The target was a ubiquitin-like domain-containing protein from the Terrabacteria group.

Target sequence: MSATATPSKVRLFLEDHTGNKRREARVAAEAPVRELVPAVITALGLPTTDPRGRPQHYHLAYENRQLQMEETLEAAGVVEGATLTVVPEMTAG

Starting antibody Fv, numbered sequentially along each chain: VH: EVKLLESGPGLVQPSQTLSLTCTVSGFSKTKPDSSWVRQPPGKGLEWIAAIDSKGQENYNSALKSRLSINRDTSKSQVFLKMNSLQTEDTAIYFCTRADFALGNEYWGPGTMVTVSS VL: DIQMTQSPPSLSASLGDKVTITCQASQDDIVDDAWYQQKPGKAPRQLIRYLAVLALGTPSRFSGSGSGRDFSFSISNVASEDIASYYCLQDHDTATFGAGTKLEIK

The predicted pose of the binder on its target:
Amino acid sequence: MSATATPSKVRLFLEDHTGNKRREARVAAEAPVRELVPAVITALGLPTTDPRGRPQHYHLAYENRQLQMEETLEAAGVVEGATLTVVPEMTAG
Amino acid sequence: EVKLLESGPGLVQPSQTLSLTCTVSGFSKTKPDSSWVRQPPGKGLEWIAAIDSKGQENYNSALKSRLSINRDTSKSQVFLKMNSLQTEDTAIYFCTRADFALGNEYWGPGTMVTVSS
Amino acid sequence: DIQMTQSPPSLSASLGDKVTITCQASQDDIVDDAWYQQKPGKAPRQLIRYLAVLALGTPSRFSGSGSGRDFSFSISNVASEDIASYYCLQDHDTATFGAGTKLEIK
């Protein structure tokens, strides 16, 4: 992403949990998930608040596994052509 | 504390080869992602070359035929070689490194290279 | 390589204004975008990476947005210390800086 880093990129698809928003992207394999989540939310135009006005939190999922915030895509074994799903976190009222 | 310092010849003549060294201290990663960026006087930034943690080299396509980037991890150094210098290569040359875990990017202060007859 | 169009080339703002700088890249890449600040006589500093993620030490009045080929950078509540040149960058196998925007405070 930066002038100092041209790390290996992974070509993949970013998708919201409904499948209605889907984008092809190249993402740095070494970036931690915690930095990718807000970038993906912004790029897909996802809501930042829930219907009650509280902050809406999200995680990334790969092959039905929630990726950990300090994990990288490389460490998670994300391969070329994979799909990552942006999943809203449910809050109990 | 991470510090980067560029060193080079200062003044060189056209057709000569430029050799620049970037020395890094305080950085714990043994094979860091590093790049070189230049800025001609009064002009904008131009990315030149990078070497990633896996040793993959990437070059600005307009300059690629004249460039070589290498590193010596035992000395925490990154090198840039540019052949066939012309006056248009006059610029401040910066080295940079990324720390993706901390979300930080480090730049040296730059070294001026003047290509003049 | 990526072709990058950054606009405007220069900007004059009053303290407290909101300013926006835009870049358009020749390739569609939604997460490999960054913004840099360079004060006179100094090395550049990354302010934003991955489209909208603030780099360490970047004040929250700086923000980034965009998708695809088009991305933008905004400063809310412009302060005197924001006098600088600003550059976008897009990074694929190679990287390309925009031509820069010089911000002056008036």
């Amino acid at each position: 992403m930066s002038a100092t880093a041209t790390p290996s990129k992974v070509r993949l698809f970013l998708e919201d949990h409904t499948g209605n928003k889907r984008r092809e992207a190249r993402v740095a394999a070494e970036a931690p998930v915690r930095e990718l989540v807000p970038a993906v939310i912004t790029a897909l135009g996802l809501p930042t608040t829930d219907p009650r006005g509280r902050p809406q939190h999200y995680h990334l999922a790969y092959e039905n596994r929630q990726l950990q915030m300090e994990e990288t895509l490389e460490a998670a074994g994300v391969v070329e052509g994979a799909t990552l799903t942006v999943v809203p976190e449910m809050t109990a009222g | 504390e991470v510090k980067l310092l560029e060193s080079g010849p200062g003044l060189v003549q056209p057709s000569q080869t430029l050799s620049l060294t970037c020395t890094v201290s305080g950085f714990s990663k043994t094979k860091p992602d590093s790049s070189w960026v230049r800025q001609p006087p009064g002009k904008g930034l131009e990315w030149i070359a990078a070497i990633d943690s896996k040793g993959q080299e990437n070059y600005n396509s307009a300059l690629k035929s004249r460039l070589s980037i290498n590193r010596d991890t035992s000395k925490s150094q990154v090198f840039l070689k540019m052949n066939s210098l012309q006056t248009e290569d006059t610029a401040i040359y910066f080295c940079t490194r990324a720390d993706f875990a901390l979300g930080n990017e480090y730049w040296g202060p730059g070294t001026m290279v003047t290509v003049s007859s | 390589d990526i072709q990058m169009t950054q606009s405007p080339p220069s900007l004059s703002a009053s303290l407290g204004d909101k300013v926006t700088i835009t870049c358009q890249a020749s390739q569609d890449d939604i997460v490999d975008d960054a913004w840099y600040q360079q004060k006179p006589g100094k090395a550049p500093r990354q302010l934003i990476r991955y489209l909208a993620v603030l780099a360490l030490g970047t004040p929250s009045r700086f923000s980034g947005s965009g998708s695809g080929r088009d991305f933008s950078f905004s400063i809310s509540n412009v302060a005197s210390e924001d006098i600088a040149s600003y550059y976008c960058l897009q990074d694929h196998d190679t990287a390309t800086f925009g031509a820069g925007t010089k911000l002056e405070i008036k």

All structures and effects on binding described here were computed predictions, not measurements.

## Variant 1

Heavy A to V at position 101, together with light D to G at position 93, decreased predicted affinity. Heavy A101 had made a backbone hydrogen bond to target R34, and light D93 a salt bridge to target R26. Glycine could not keep that bridge, but the variant had no reliable pose, leaving the cause unresolved.

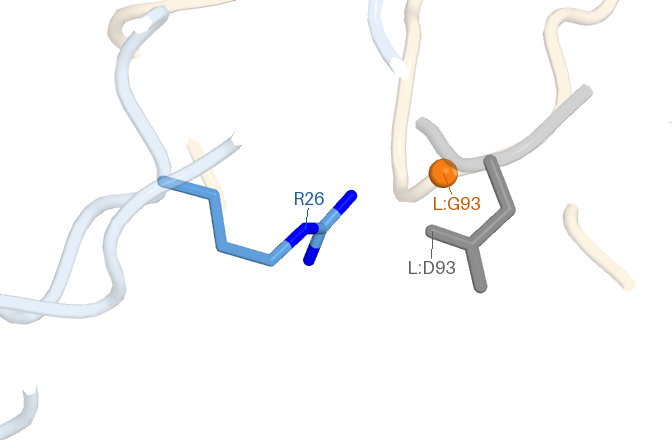
Light D to G at position 93 beside target R26, with the old side chain gray, the new one orange and the target blue. Here and below, any dashes link polar atoms that lie close in one sampled model; only those that persist from model to model count as bonds in the text.

## Variant 2

Heavy S to G at position 34 left predicted affinity about the same. The serine had only grazed target T4 and glycine made no steady contact, so little seemed at stake. The starting sequence remained the working design.

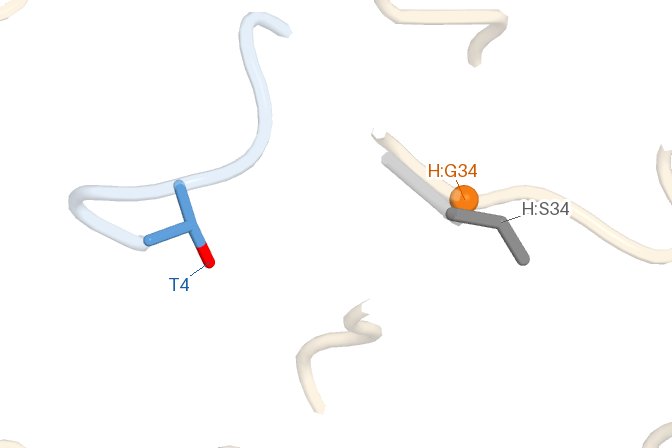
Heavy S to G at position 34, near target T4.

## Variant 3

Two light mutations, Y to A at position 50 and D to I at position 91, were predicted to weaken binding. Light Y50 had rested against target M1, A31, E35 and A39, while light D91 paired with target K9. Losing either the broad ring or the charge could have mattered, but the complex was too uncertain to tell.

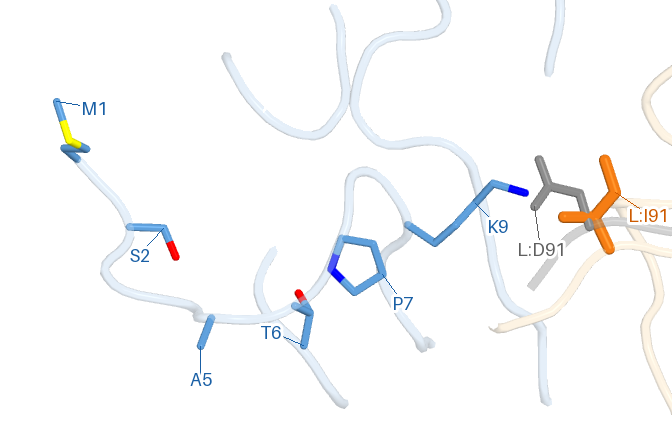
Light D to I at position 91, with target M1, S2, T6 and K9.

## Variant 4

Predicted affinity fell with heavy S to L at position 35 and light D to R at position 32. Heavy S35 had hydrogen-bonded to the backbone of target A3 and T4, which a leucine side chain cannot do. Light D32 had bridged to target K9 and touched R26, so arginine may have been repelled. No dependable pose emerged to test either idea.

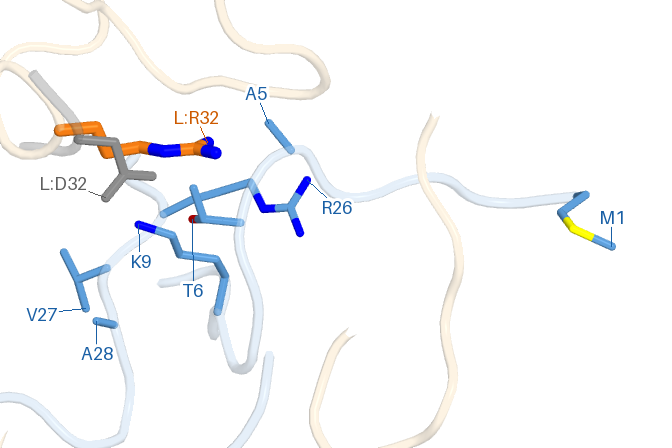
Light D to R at position 32, with target M1, K9 and R26.

## Variant 5

Heavy D to E at position 52 plus light Y to N at position 50 lowered predicted affinity. Heavy D52 had lain against target P7, and the modelled binding mode was again uncertain. Both replacements of light Y50 had now fared poorly, suggesting that its ring mattered, although neither was tested alone.

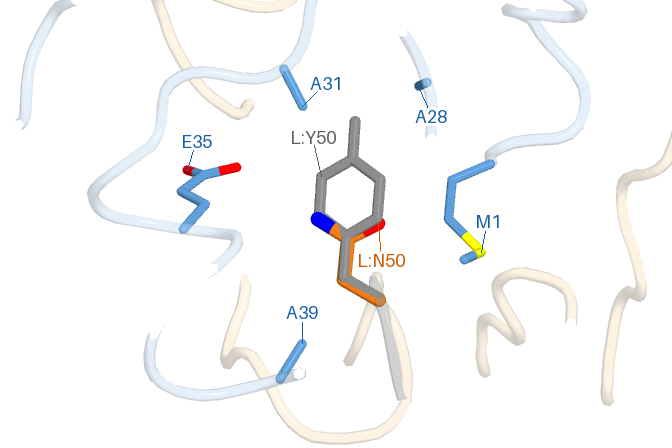
Light Y to N at position 50, laid onto the earlier design's pose, with target M1, A31, E35 and A39.

## Variant 6

Light D to N at position 32 greatly increased predicted affinity. Asparagine gave up the salt bridge to target K9 but still leaned on that residue, and it hydrogen-bonded to the backbone of target R26. Unlike aspartate, an amide can donate a hydrogen bond, and it probably suited this strand without arginine's bulk and charge. Elsewhere, heavy S35 and W47 gained hydrogen bonds to target T4, while heavy K29 lost its bridge to target E30. This became the working design.

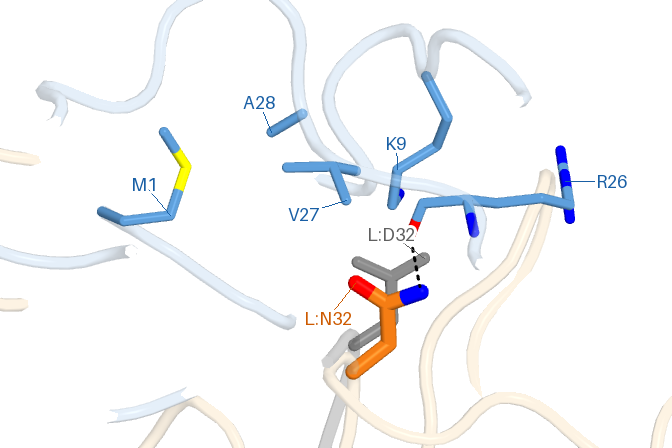
Light D to N at position 32, with target M1, K9 and R26.

## Variant 7

Pairing heavy S to G at position 34 with heavy D to M at position 99 was predicted to weaken binding sharply. Neither position held the target steadily, yet the pose shifted and heavy S35 and W47 lost hydrogen bonds to target T4. Since the glycine had been tolerated in an earlier background, methionine may have disturbed CDR-H3, but direct contacts offered no explanation.

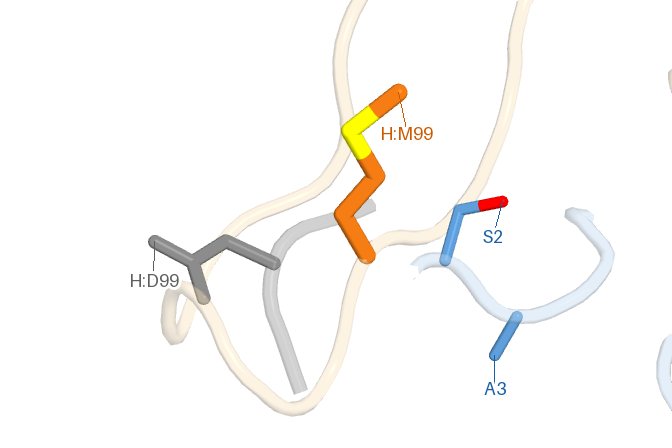
Heavy D to M at position 99, near target S2 and A3.

## Variant 8

Heavy A to E at position 101 and light I to F at position 30 were together predicted to strengthen binding. Light F30 kept the isoleucine's contacts with target R23, A25 and A43 and also reached L14. Heavy E101 lost the backbone bond to target R34 and found no steady partner. Fuller coverage of a largely nonpolar patch was a plausible reason, though the ring was not tested alone. Both mutations entered the working design.

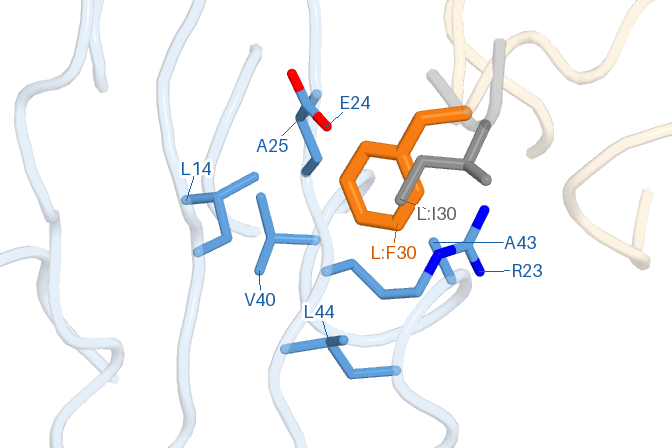
Light I to F at position 30, with target L14, R23, A25 and A43.

## Variant 9

Predicted affinity decreased with heavy S to A at position 34 and light L to Y at position 51. The heavy position was again peripheral. Light L51 had fitted against target T42 and A43, whereas tyrosine merely brushed A39, perhaps being too large for that helix surface. Heavy S35 also lost its hold on target T4.

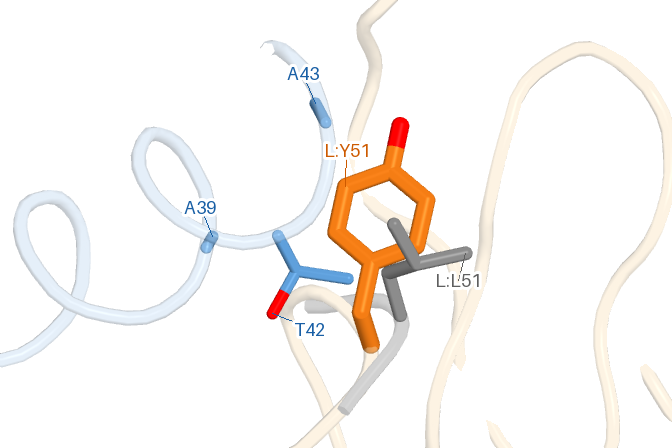
Light L to Y at position 51, with target A39, T42 and A43.

## Variant 10

On its own, heavy D to I at position 33 reduced predicted affinity. The aspartate had touched target A5 and sat near the like charge of E30, while isoleucine met target T6 instead. Heavy T96 and E105 lost hydrogen bonds to target T4, which may have outweighed any relief from repulsion.

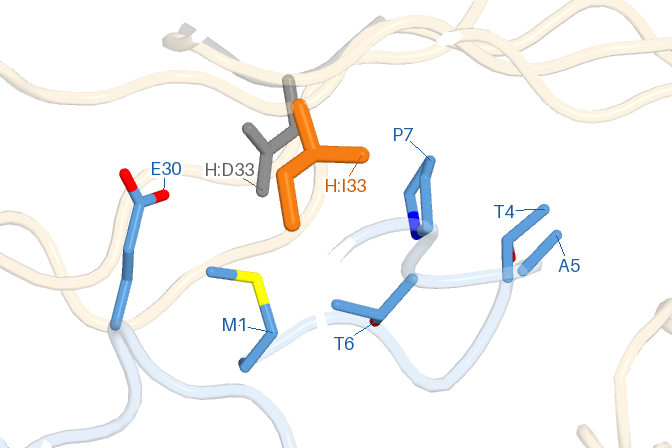
Heavy D to I at position 33, with target T4, A5, T6 and E30.

## Variant 11

Heavy Q to V at position 56, combined with light T to G at position 94, raised predicted affinity. Valine gave up glutamine's hydrogen bond to target S8, and light position 94 only skimmed target T6 before and after. These contacts did not explain the gain. Light D93 acquired a salt bridge to target K9, possibly because the neighbouring glycine loosened the loop. The working design took both mutations.

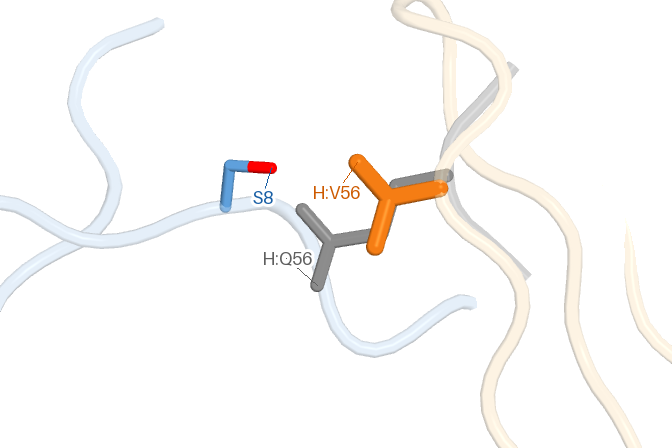
Heavy Q to V at position 56, beside target S8.

## Variant 12

Heavy F to K at position 100 was predicted to weaken binding. The ring had spanned target M1, E30 and P32. Lysine formed a salt bridge with E30 but left the other two, suggesting that nonpolar coverage was worth more here than a charge pair.

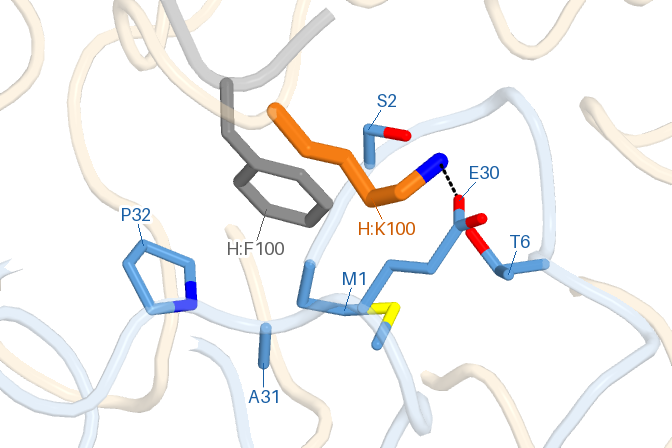
Heavy F to K at position 100, with target M1, E30 and P32.

## Variant 13

A large drop in predicted affinity followed heavy G to S at position 103 and light H to F at position 92. Neither original residue had a steady target contact. The serine hydrogen-bonded to target R34 and the phenylalanine met target A25 and R26, but heavy W47 and N58 lost contacts with target T6. The additions may have displaced the target's N-terminal tail, though neither could be singled out.

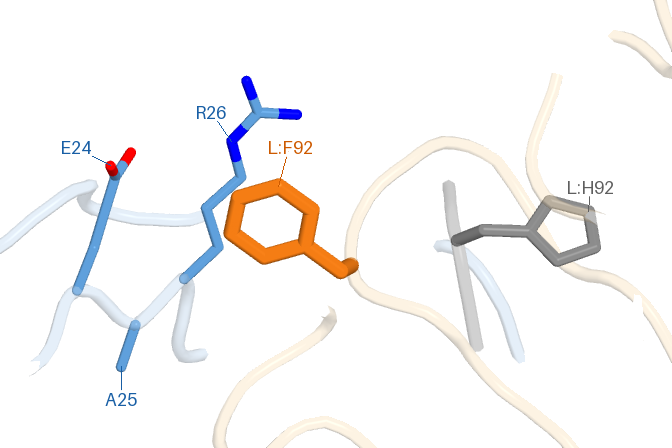
Light H to F at position 92, with target E24, A25 and R26.

## Variant 14

With light R to L at position 49, predicted affinity declined. Leucine still touched target M1 but could not replace the salt bridge to target E35, so this framework position appeared to need its charge.

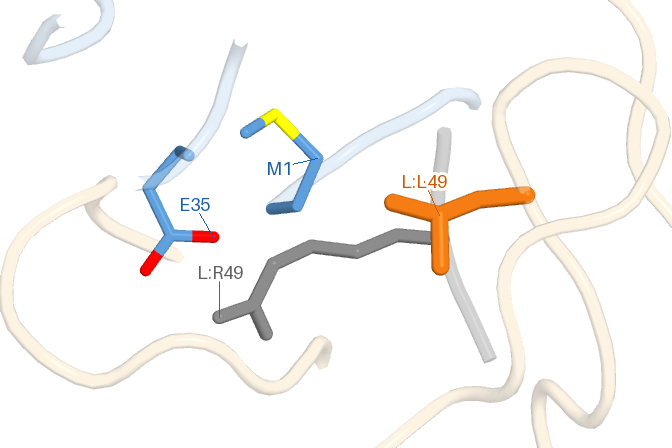
Light R to L at position 49, with target M1 and E35.

## Variant 15

Heavy F to Y at position 100 and light A to N at position 52 together decreased predicted affinity. Tyrosine kept target M1 and E30 but, like lysine, lost P32. Light A52 had rested on target T42, while asparagine hydrogen-bonded to T42 and the backbone of P38 and A39. Those bonds may not have repaid the cost of burying polar groups, but the two effects were not separated.

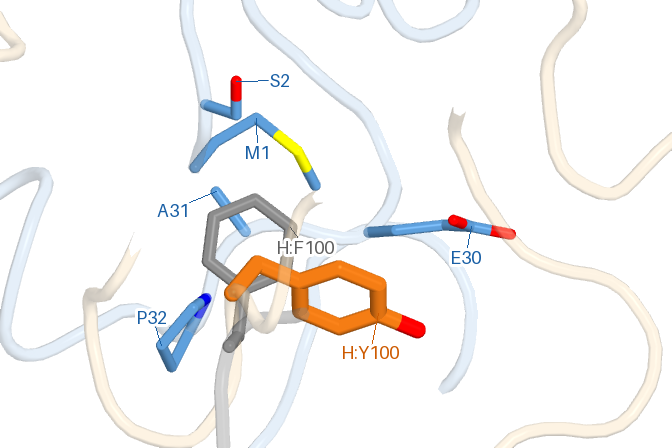
Heavy F to Y at position 100, with target M1, E30 and P32.

## The final design

Variant 11 was the best overall, with a confidently modelled interface and much higher predicted affinity than the start. It carried heavy V56 and E101 and light F30, N32 and G94.

Final sequence: VH: EVKLLESGPGLVQPSQTLSLTCTVSGFSKTKPDSSWVRQPPGKGLEWIAAIDSKGVENYNSALKSRLSINRDTSKSQVFLKMNSLQTEDTAIYFCTRADFELGNEYWGPGTMVTVSS VL: DIQMTQSPPSLSASLGDKVTITCQASQDDFVNDAWYQQKPGKAPRQLIRYLAVLALGTPSRFSGSGSGRDFSFSISNVASEDIASYYCLQDHDGATFGAGTKLEIK

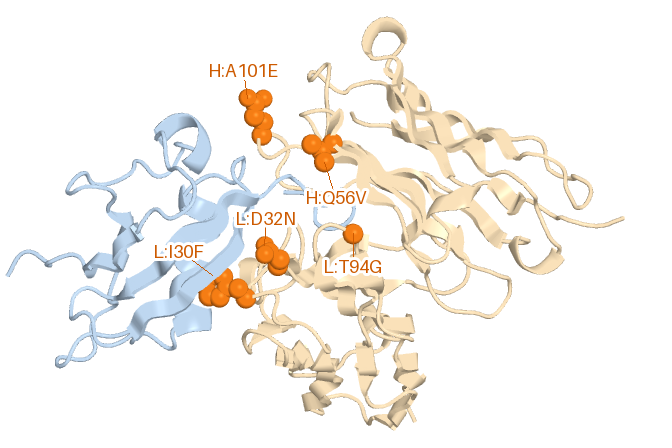
The final complex, with the target pale blue, the binder pale orange and side chains that differ from the start as orange spheres.

The predictions favored a neutral amide at light 32, bonded to the backbone of target R26, which was the only gain traced to a single mutation. They also favored aromatic rings at light 30 over target L14 and A25, at light 50 against target M1 and the E35 helix, and at heavy 100, where phenylalanine reached target P32. Compact nonpolar residues at light 51 and 52 appeared to suit target T42 and A43.

Polar contacts completed the modelled interface. Heavy S35, W47, T96 and E105 hydrogen-bonded to the tail around target T4, light R49 paired with target E35, and light D91 and D93 paired with target K9, with D93 also reaching R26. The predictions argued against removing the charge at light 49, making heavy 33 hydrophobic, or trading nonpolar coverage and the grip on the tail for new polar contacts elsewhere.